# Variants of an antibody Fv modelled against the UPF0102 protein CRIB_1856

The target was CRIB_1856, a bacterial protein of the UPF0102 family, and the sequence used may represent one domain of it. The site comprised a helical stretch together with neighbouring loops and strands.

Target sequence: MNNIQKGRAGESIALRYLINNRANILETNYRINSGEIDIIAKINEELVFIEVKSRTSIKFGYPAEAVDYRKIRKIVNTAKYYILKNNLNNVPIRFDVIEIYLNDKKINHIVNAF

Starting Fv: VH: QVQLVQSGAEVKKPGASVKVSCKASGYTFTSYIINWVRQAPGQGLEWMGEIDPDDGETYYDEKFQGRVTMTRDTSISTAYMELSRLRSDDTAVYYCARPGPGPQPSLAYWGQGTTVTVSS VL: DIQMTQSPSFLSASVGDRVTITCRASQSVFRFLAWYQQKPEKAPKRLIYKASSLDSGVPSRFSGSGSGTEFTLTISSLQPEDFATYYCQQGAEEPLTFGQGTKLEIK

All structures and binding outcomes described here were predicted computationally, and none was measured. Each step was made on the current lead, the best design to that point, and compared with it. Binder residues are marked VH or VL, unmarked residues belong to the target, and numbering runs sequentially along each chain rather than following an antibody scheme.

## CDR-L3 and the target helix

Step 1 introduced VL E94L in CDR-L3, and the modelled interaction became much stronger. The starting Fv could not be placed reliably on the target, whereas the variant adopted a defined pose with VL Leu94 against Arg73. Although glutamate might seem the natural partner for arginine, this position may suit a nonpolar group lying along the arginine's aliphatic stem. The variant became the current lead.

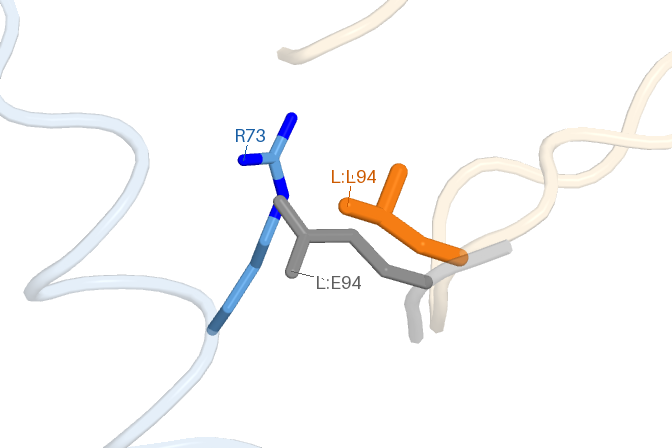
VL E94L beside Arg73, with the old side chain in gray, the new one in orange and the target residue in blue. Each close-up shows one of several predicted models, with close polar atoms joined by dashes; the description keeps to bonds found in a majority of the models.

## CDR-L1, CDR-H2 and neighbouring loops

Step 2 combined VH D52R in CDR-H2 with VL F30Q in CDR-L1 and greatly weakened the modelled interaction. VH Asp52 had formed a salt bridge with Arg70, while VL Phe30 had rested among Val76, Lys80, Ile83, Ile93 and Phe95. The variant had no dependable pose and was discarded. Charge repulsion at Arg70 and loss of the ring from a largely hydrophobic patch were both plausible causes, which this step could not separate.

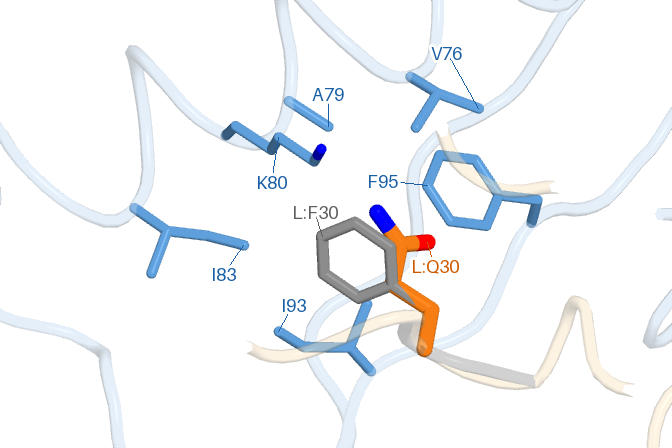
VL F30Q, laid onto the earlier design's pose, among Val76, Ala79, Lys80, Ile83, Ile93 and Phe95.

In step 3, VH Y32F in CDR-H1 left the modelled interaction essentially unchanged. The tyrosine had only grazed Val67 and Tyr69, and the phenylalanine sat more fully against Tyr69. The hydroxyl therefore seemed dispensable, but its removal offered no advantage and was not adopted.

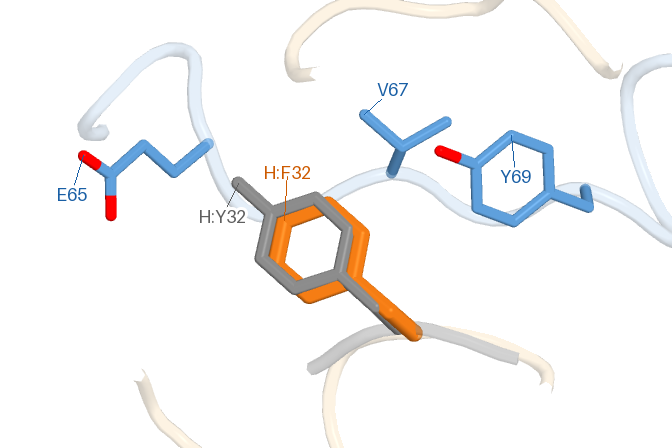
VH Y32F near Glu65, Val67 and Tyr69.

The reverse exchange in CDR-L1, VL F32Y, made the modelled interaction far weaker in step 4. VL Phe32 had been seated against Val76, Phe95 and Phe114, and with tyrosine the Fv could no longer be positioned with confidence. A hydroxyl among these nonpolar side chains would probably give up water without finding a hydrogen-bond partner. The current lead was retained.

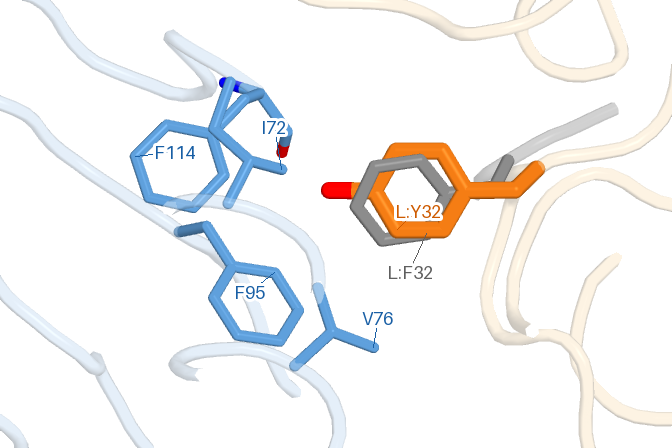
VL F32Y with Ile72, Val76, Phe95 and Phe114.

Step 5, VH E50D in CDR-H2, gave a weaker modelled interaction. VH Glu50 had formed a salt bridge with Arg73, but the shorter aspartate paired with Arg70 and the pose shifted. VH Asp52 and VH Asp55 lost their own bridges to Arg70, and the backbone of VH Gly100 lost its hydrogen bond to Tyr69. New packing of VH Tyr32 against Glu65 and Ala66, and of VH Pro105 against Tyr69, did not compensate. Reach apparently mattered as well as charge, and the glutamate stayed.

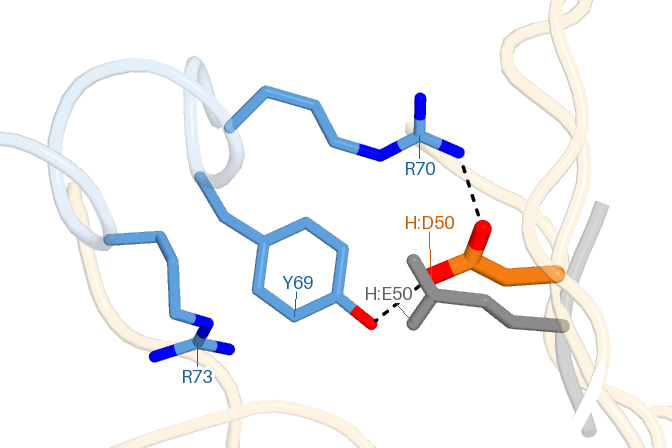
VH E50D with Tyr69, Arg70 and Arg73.

When step 6 paired VH Q104K in CDR-H3 with VL F32S, the modelled interaction weakened sharply. No reliable pose remained, and both mutations were dropped. VH Gln104 had only brushed Tyr69 and Phe114, whereas VL Phe32 had covered Val76, Phe95 and Phe114. A small polar serine on that hydrophobic surface was the likelier problem, although the lysine could also have contributed.

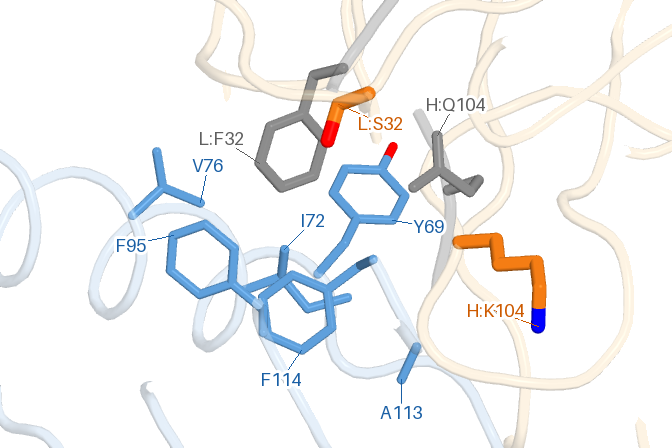
VL F32S and VH Q104K with Tyr69, Ile72, Val76, Phe95, Ala113 and Phe114.

VL S28V in CDR-L1, tested in step 7, made no appreciable difference to the modelled interaction. Serine and valine alike lay at the fringe of Lys80, presumably leaving little for a hydrophobic group to bury. The hydrogen bond from VH Gly100 to Tyr69 disappeared without evident cost. The mutation was not kept.

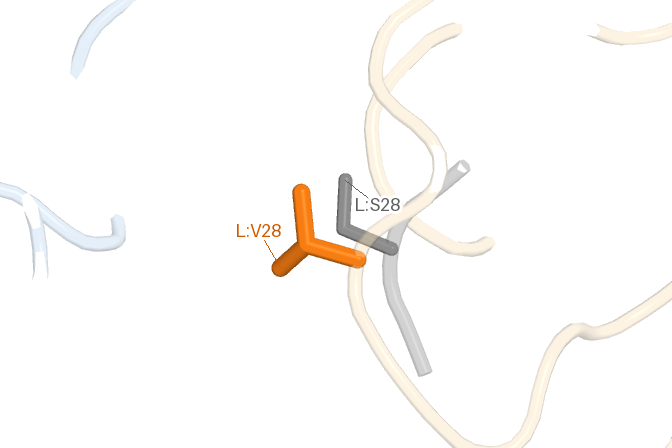
VL S28V, with no target residue near enough to be drawn.

With VH D52S in step 8, the modelled interaction held steady. Serine made only glancing contact with Arg70, giving up the aspartate's packing and salt bridge, and the VH Gly100 hydrogen bond was again absent. Other acidic residues in CDR-H2 may have been sufficient to satisfy Arg70. The current lead kept its aspartate.

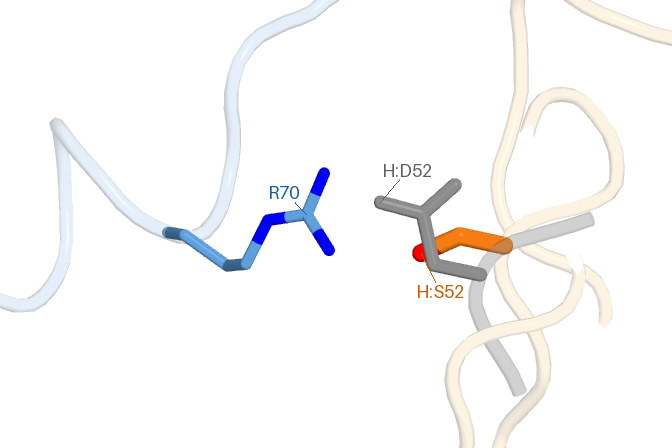
VH D52S beside Arg70.

Step 9 placed VH D55W in the same loop and weakened the modelled interaction. The aspartate's salt bridge to Arg70 was lost, the tryptophan found no consistent partner, and VH Asp52 also ceased to bridge to Arg70. Losing both charge pairs, perhaps because the bulky ring disturbed the loop, could explain the contrast with step 8. The mutation was rejected.

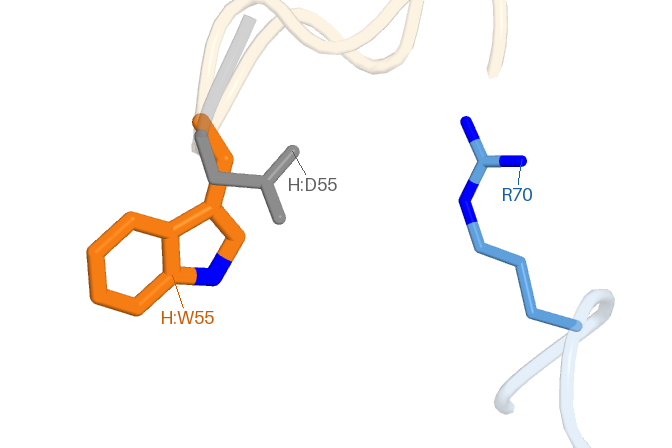
VH D55W beside Arg70.

## CDR-H3 and the surface around Tyr69 and Phe114

The CDR-H3 mutation VH G100A, in step 10, left the modelled interaction about as strong as before. The glycine's backbone hydrogen bond to Tyr69 gave way to faint contacts with Val67 and Tyr69. Together with steps 7 and 8, this suggested that the bond contributed little. Glycine was retained.

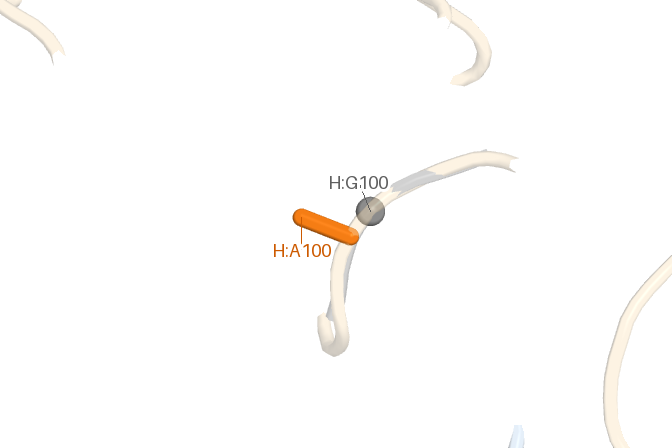
VH G100A, with no target residue within drawing distance.

In step 11, VH P105M in CDR-H3 strengthened the modelled interaction. Proline had scarcely reached Tyr69, whereas methionine lay against both Tyr69 and Ile72. The longer, flexible nonpolar side chain probably filled space beside the helix, outweighing the accompanying loss of the VH Gly100 hydrogen bond. This variant became the current lead.

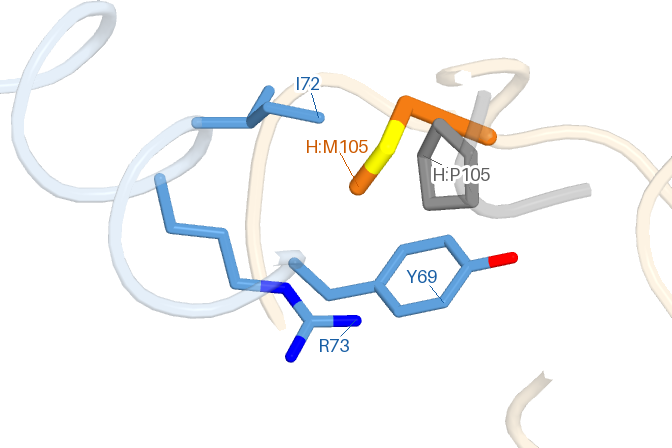
VH P105M with Tyr69, Ile72 and Arg73.

Step 12 returned to CDR-L1 with VL F32I, and the modelled interaction grew stronger. Isoleucine kept the contacts with Val76 and Phe114 but not that with Phe95, while VH Pro103 gained packing against Ala113. A more compact hydrophobic residue may have let CDR-H3 settle closer. Read alongside the tyrosine and serine variants, the result suggested that this position needed nonpolar character but not an aromatic ring. The mutation was carried forward.

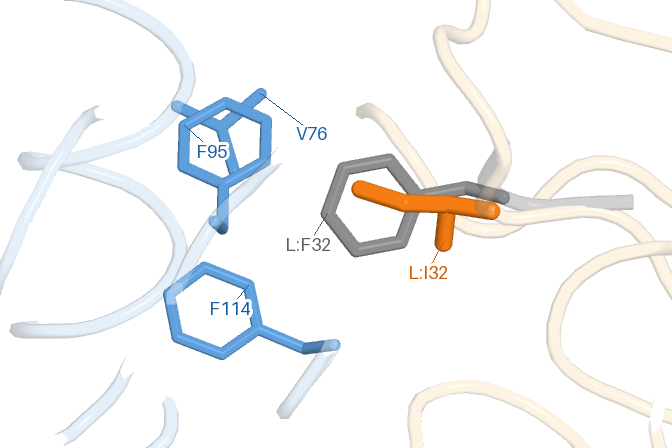
VL F32I with Val76, Phe95 and Phe114.

VH S31D in CDR-H1 had no clear effect on the modelled interaction in step 13. Serine had hydrogen-bonded to the backbone of Ala64 and shared a main-chain hydrogen bond with Val67, whereas aspartate instead rested against Ala66. The contacts did not show why losing those bonds cost so little. Serine remained in place.

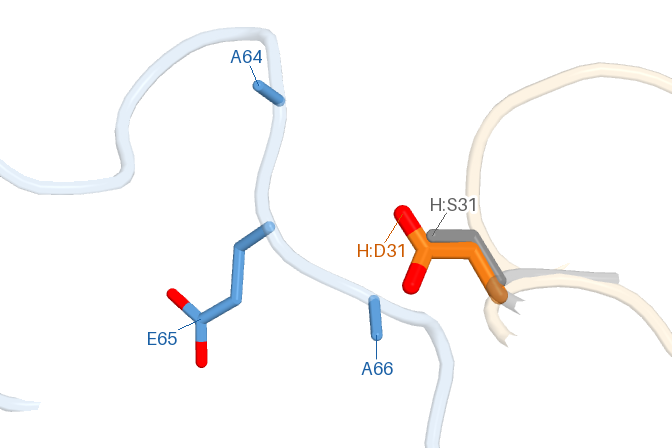
VH S31D near Ala64, Glu65 and Ala66.

After VH E50Y in step 14, the modelled interaction was weaker. Tyrosine exchanged the Arg73 salt bridge for packing against Tyr69, with which VH Asp52 also gained packing and a hydrogen bond. Meanwhile VH Pro99 lost its packing against Tyr69, as did VH Met105 against Arg73. Both replacements of VH Glu50 had thus removed the bridge to Arg73 and fared worse, which pointed to the value of that pairing. The current lead stood.

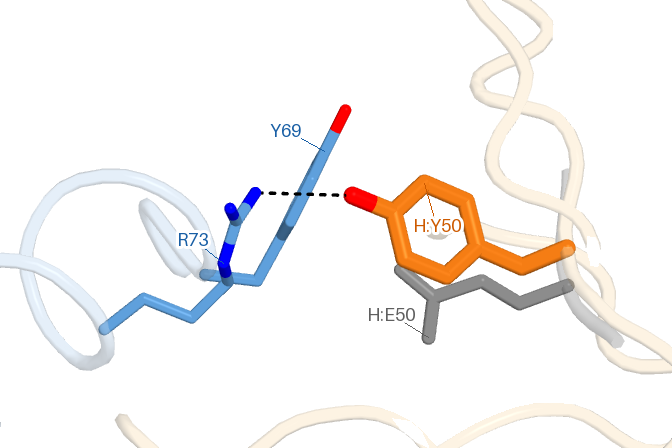
VH E50Y with Tyr69 and Arg73.

Step 15 made two adjacent CDR-H3 mutations, VH G102K and VH P103Y, and produced a stronger modelled interaction. VH Pro103 had contacted Ile72, Ala113 and Phe114. The tyrosine kept Ile72 and Ala113, left Phe114 and extended onto the strand residues Lys53, Val97, Glu99 and Ile110, forming a hydrogen bond with Glu99. VH Lys102 merely skimmed Val67, much as the glycine had skimmed Val67 and Tyr69. A ring with a polar tip suited this mixed surface and was the more plausible source of the gain, but neither mutation was tested alone. Both entered the current lead.

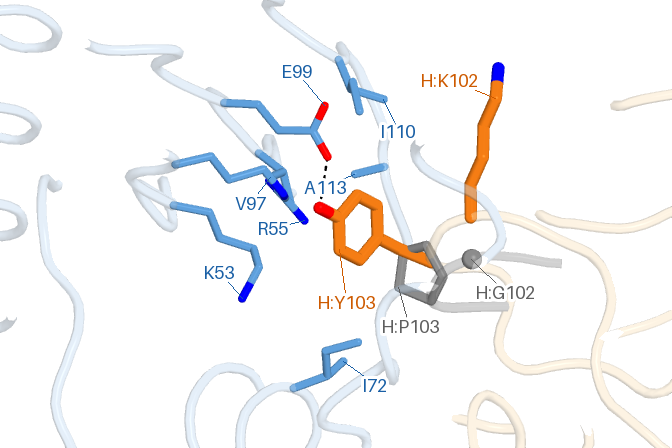
VH P103Y and VH G102K with Lys53, Arg55, Ile72, Val97, Glu99, Ile110 and Ala113.

## CDR-H1 and CDR-L1 near Ala64 and Lys80

For VH T28Y in CDR-H1, step 16, the modelled interaction was little changed. Tyrosine turned a marginal contact with Ala64 into firmer packing, but a lone loop alanine probably offered too little surface to matter. The mutation was set aside.

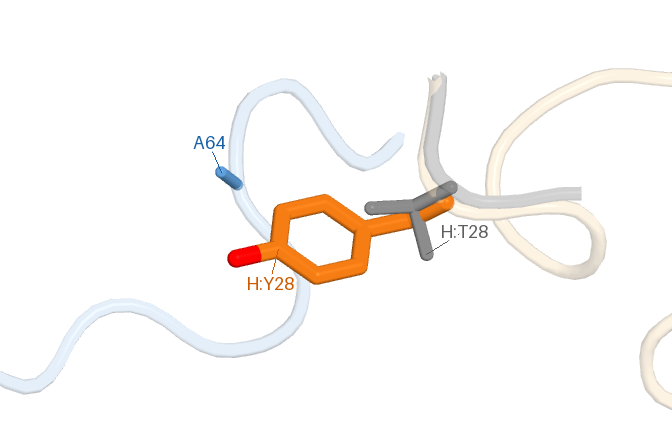
VH T28Y beside Ala64.

Step 17 joined VH S31M with VL Q27E in CDR-L1, and the modelled interaction stayed at about the same strength. Methionine preserved the main-chain bond with Val67 and traded the Ala64 hydrogen bond for packing against Glu65 and Ala66. VL Glu27 replaced the glutamine's hydrogen bond to Lys80 with a salt bridge. These exchanges may each have been neutral or may have cancelled, and neither was kept.

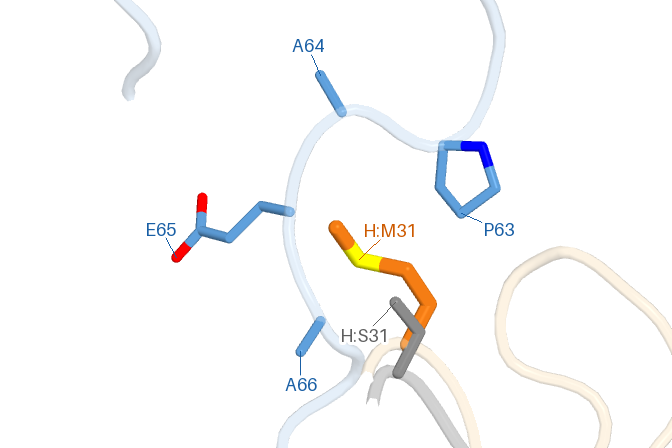
VH S31M near Pro63, Ala64, Glu65 and Ala66.

## The interface as a whole

The best design overall was the lead from step 15, carrying VL E94L, VL F32I, VH P105M, VH G102K and VH P103Y. Its interface was predicted with confidence, and its modelled interaction was far stronger than that of the starting Fv.

Final Fv: VH: QVQLVQSGAEVKKPGASVKVSCKASGYTFTSYIINWVRQAPGQGLEWMGEIDPDDGETYYDEKFQGRVTMTRDTSISTAYMELSRLRSDDTAVYYCARPGPKYQMSLAYWGQGTTVTVSS VL: DIQMTQSPSFLSASVGDRVTITCRASQSVFRILAWYQQKPEKAPKRLIYKASSLDSGVPSRFSGSGSGTEFTLTISSLQPEDFATYYCQQGAELPLTFGQGTKLEIK

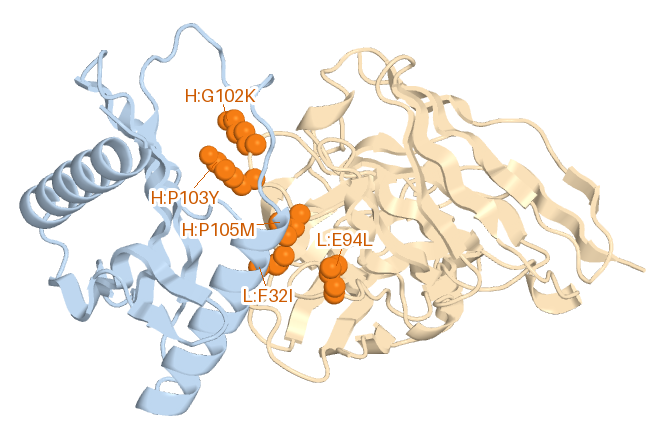
The final complex, with the target in pale blue, the binder in pale orange and side chains that differ from the start as orange spheres.

The predictions favored nonpolar side chains along the target helix and its flanking surface: leucine at VL 94 against Arg73, methionine at VH 105 against Tyr69, Ile72 and Arg73, and isoleucine at VL 32 against Val76 and Phe114. They also supported aromatic rings at VL 30, on the patch around Ile83 and Phe95, and at VH 103, where tyrosine reached the strands and Glu99, although both positions were changed only in paired mutations.

Around this packing, the models favored acidic partners for the helix's arginines, particularly glutamate at VH 50 for Arg73 and aspartate at VH 55 for Arg70. VH Asp52 also bridged to Arg70 but tolerated serine. Further salt bridges, from VH Glu57 to Arg70, VL Glu93 to Lys80 and VL Arg31 to Glu46, went untested. The predictions argued against polar residues at VL 32, a shorter or aromatic residue at VH 50, tryptophan at VH 55, and arginine at VH 52 combined with glutamine at VL 30. Extra packing from CDR-H1 brought no predicted benefit.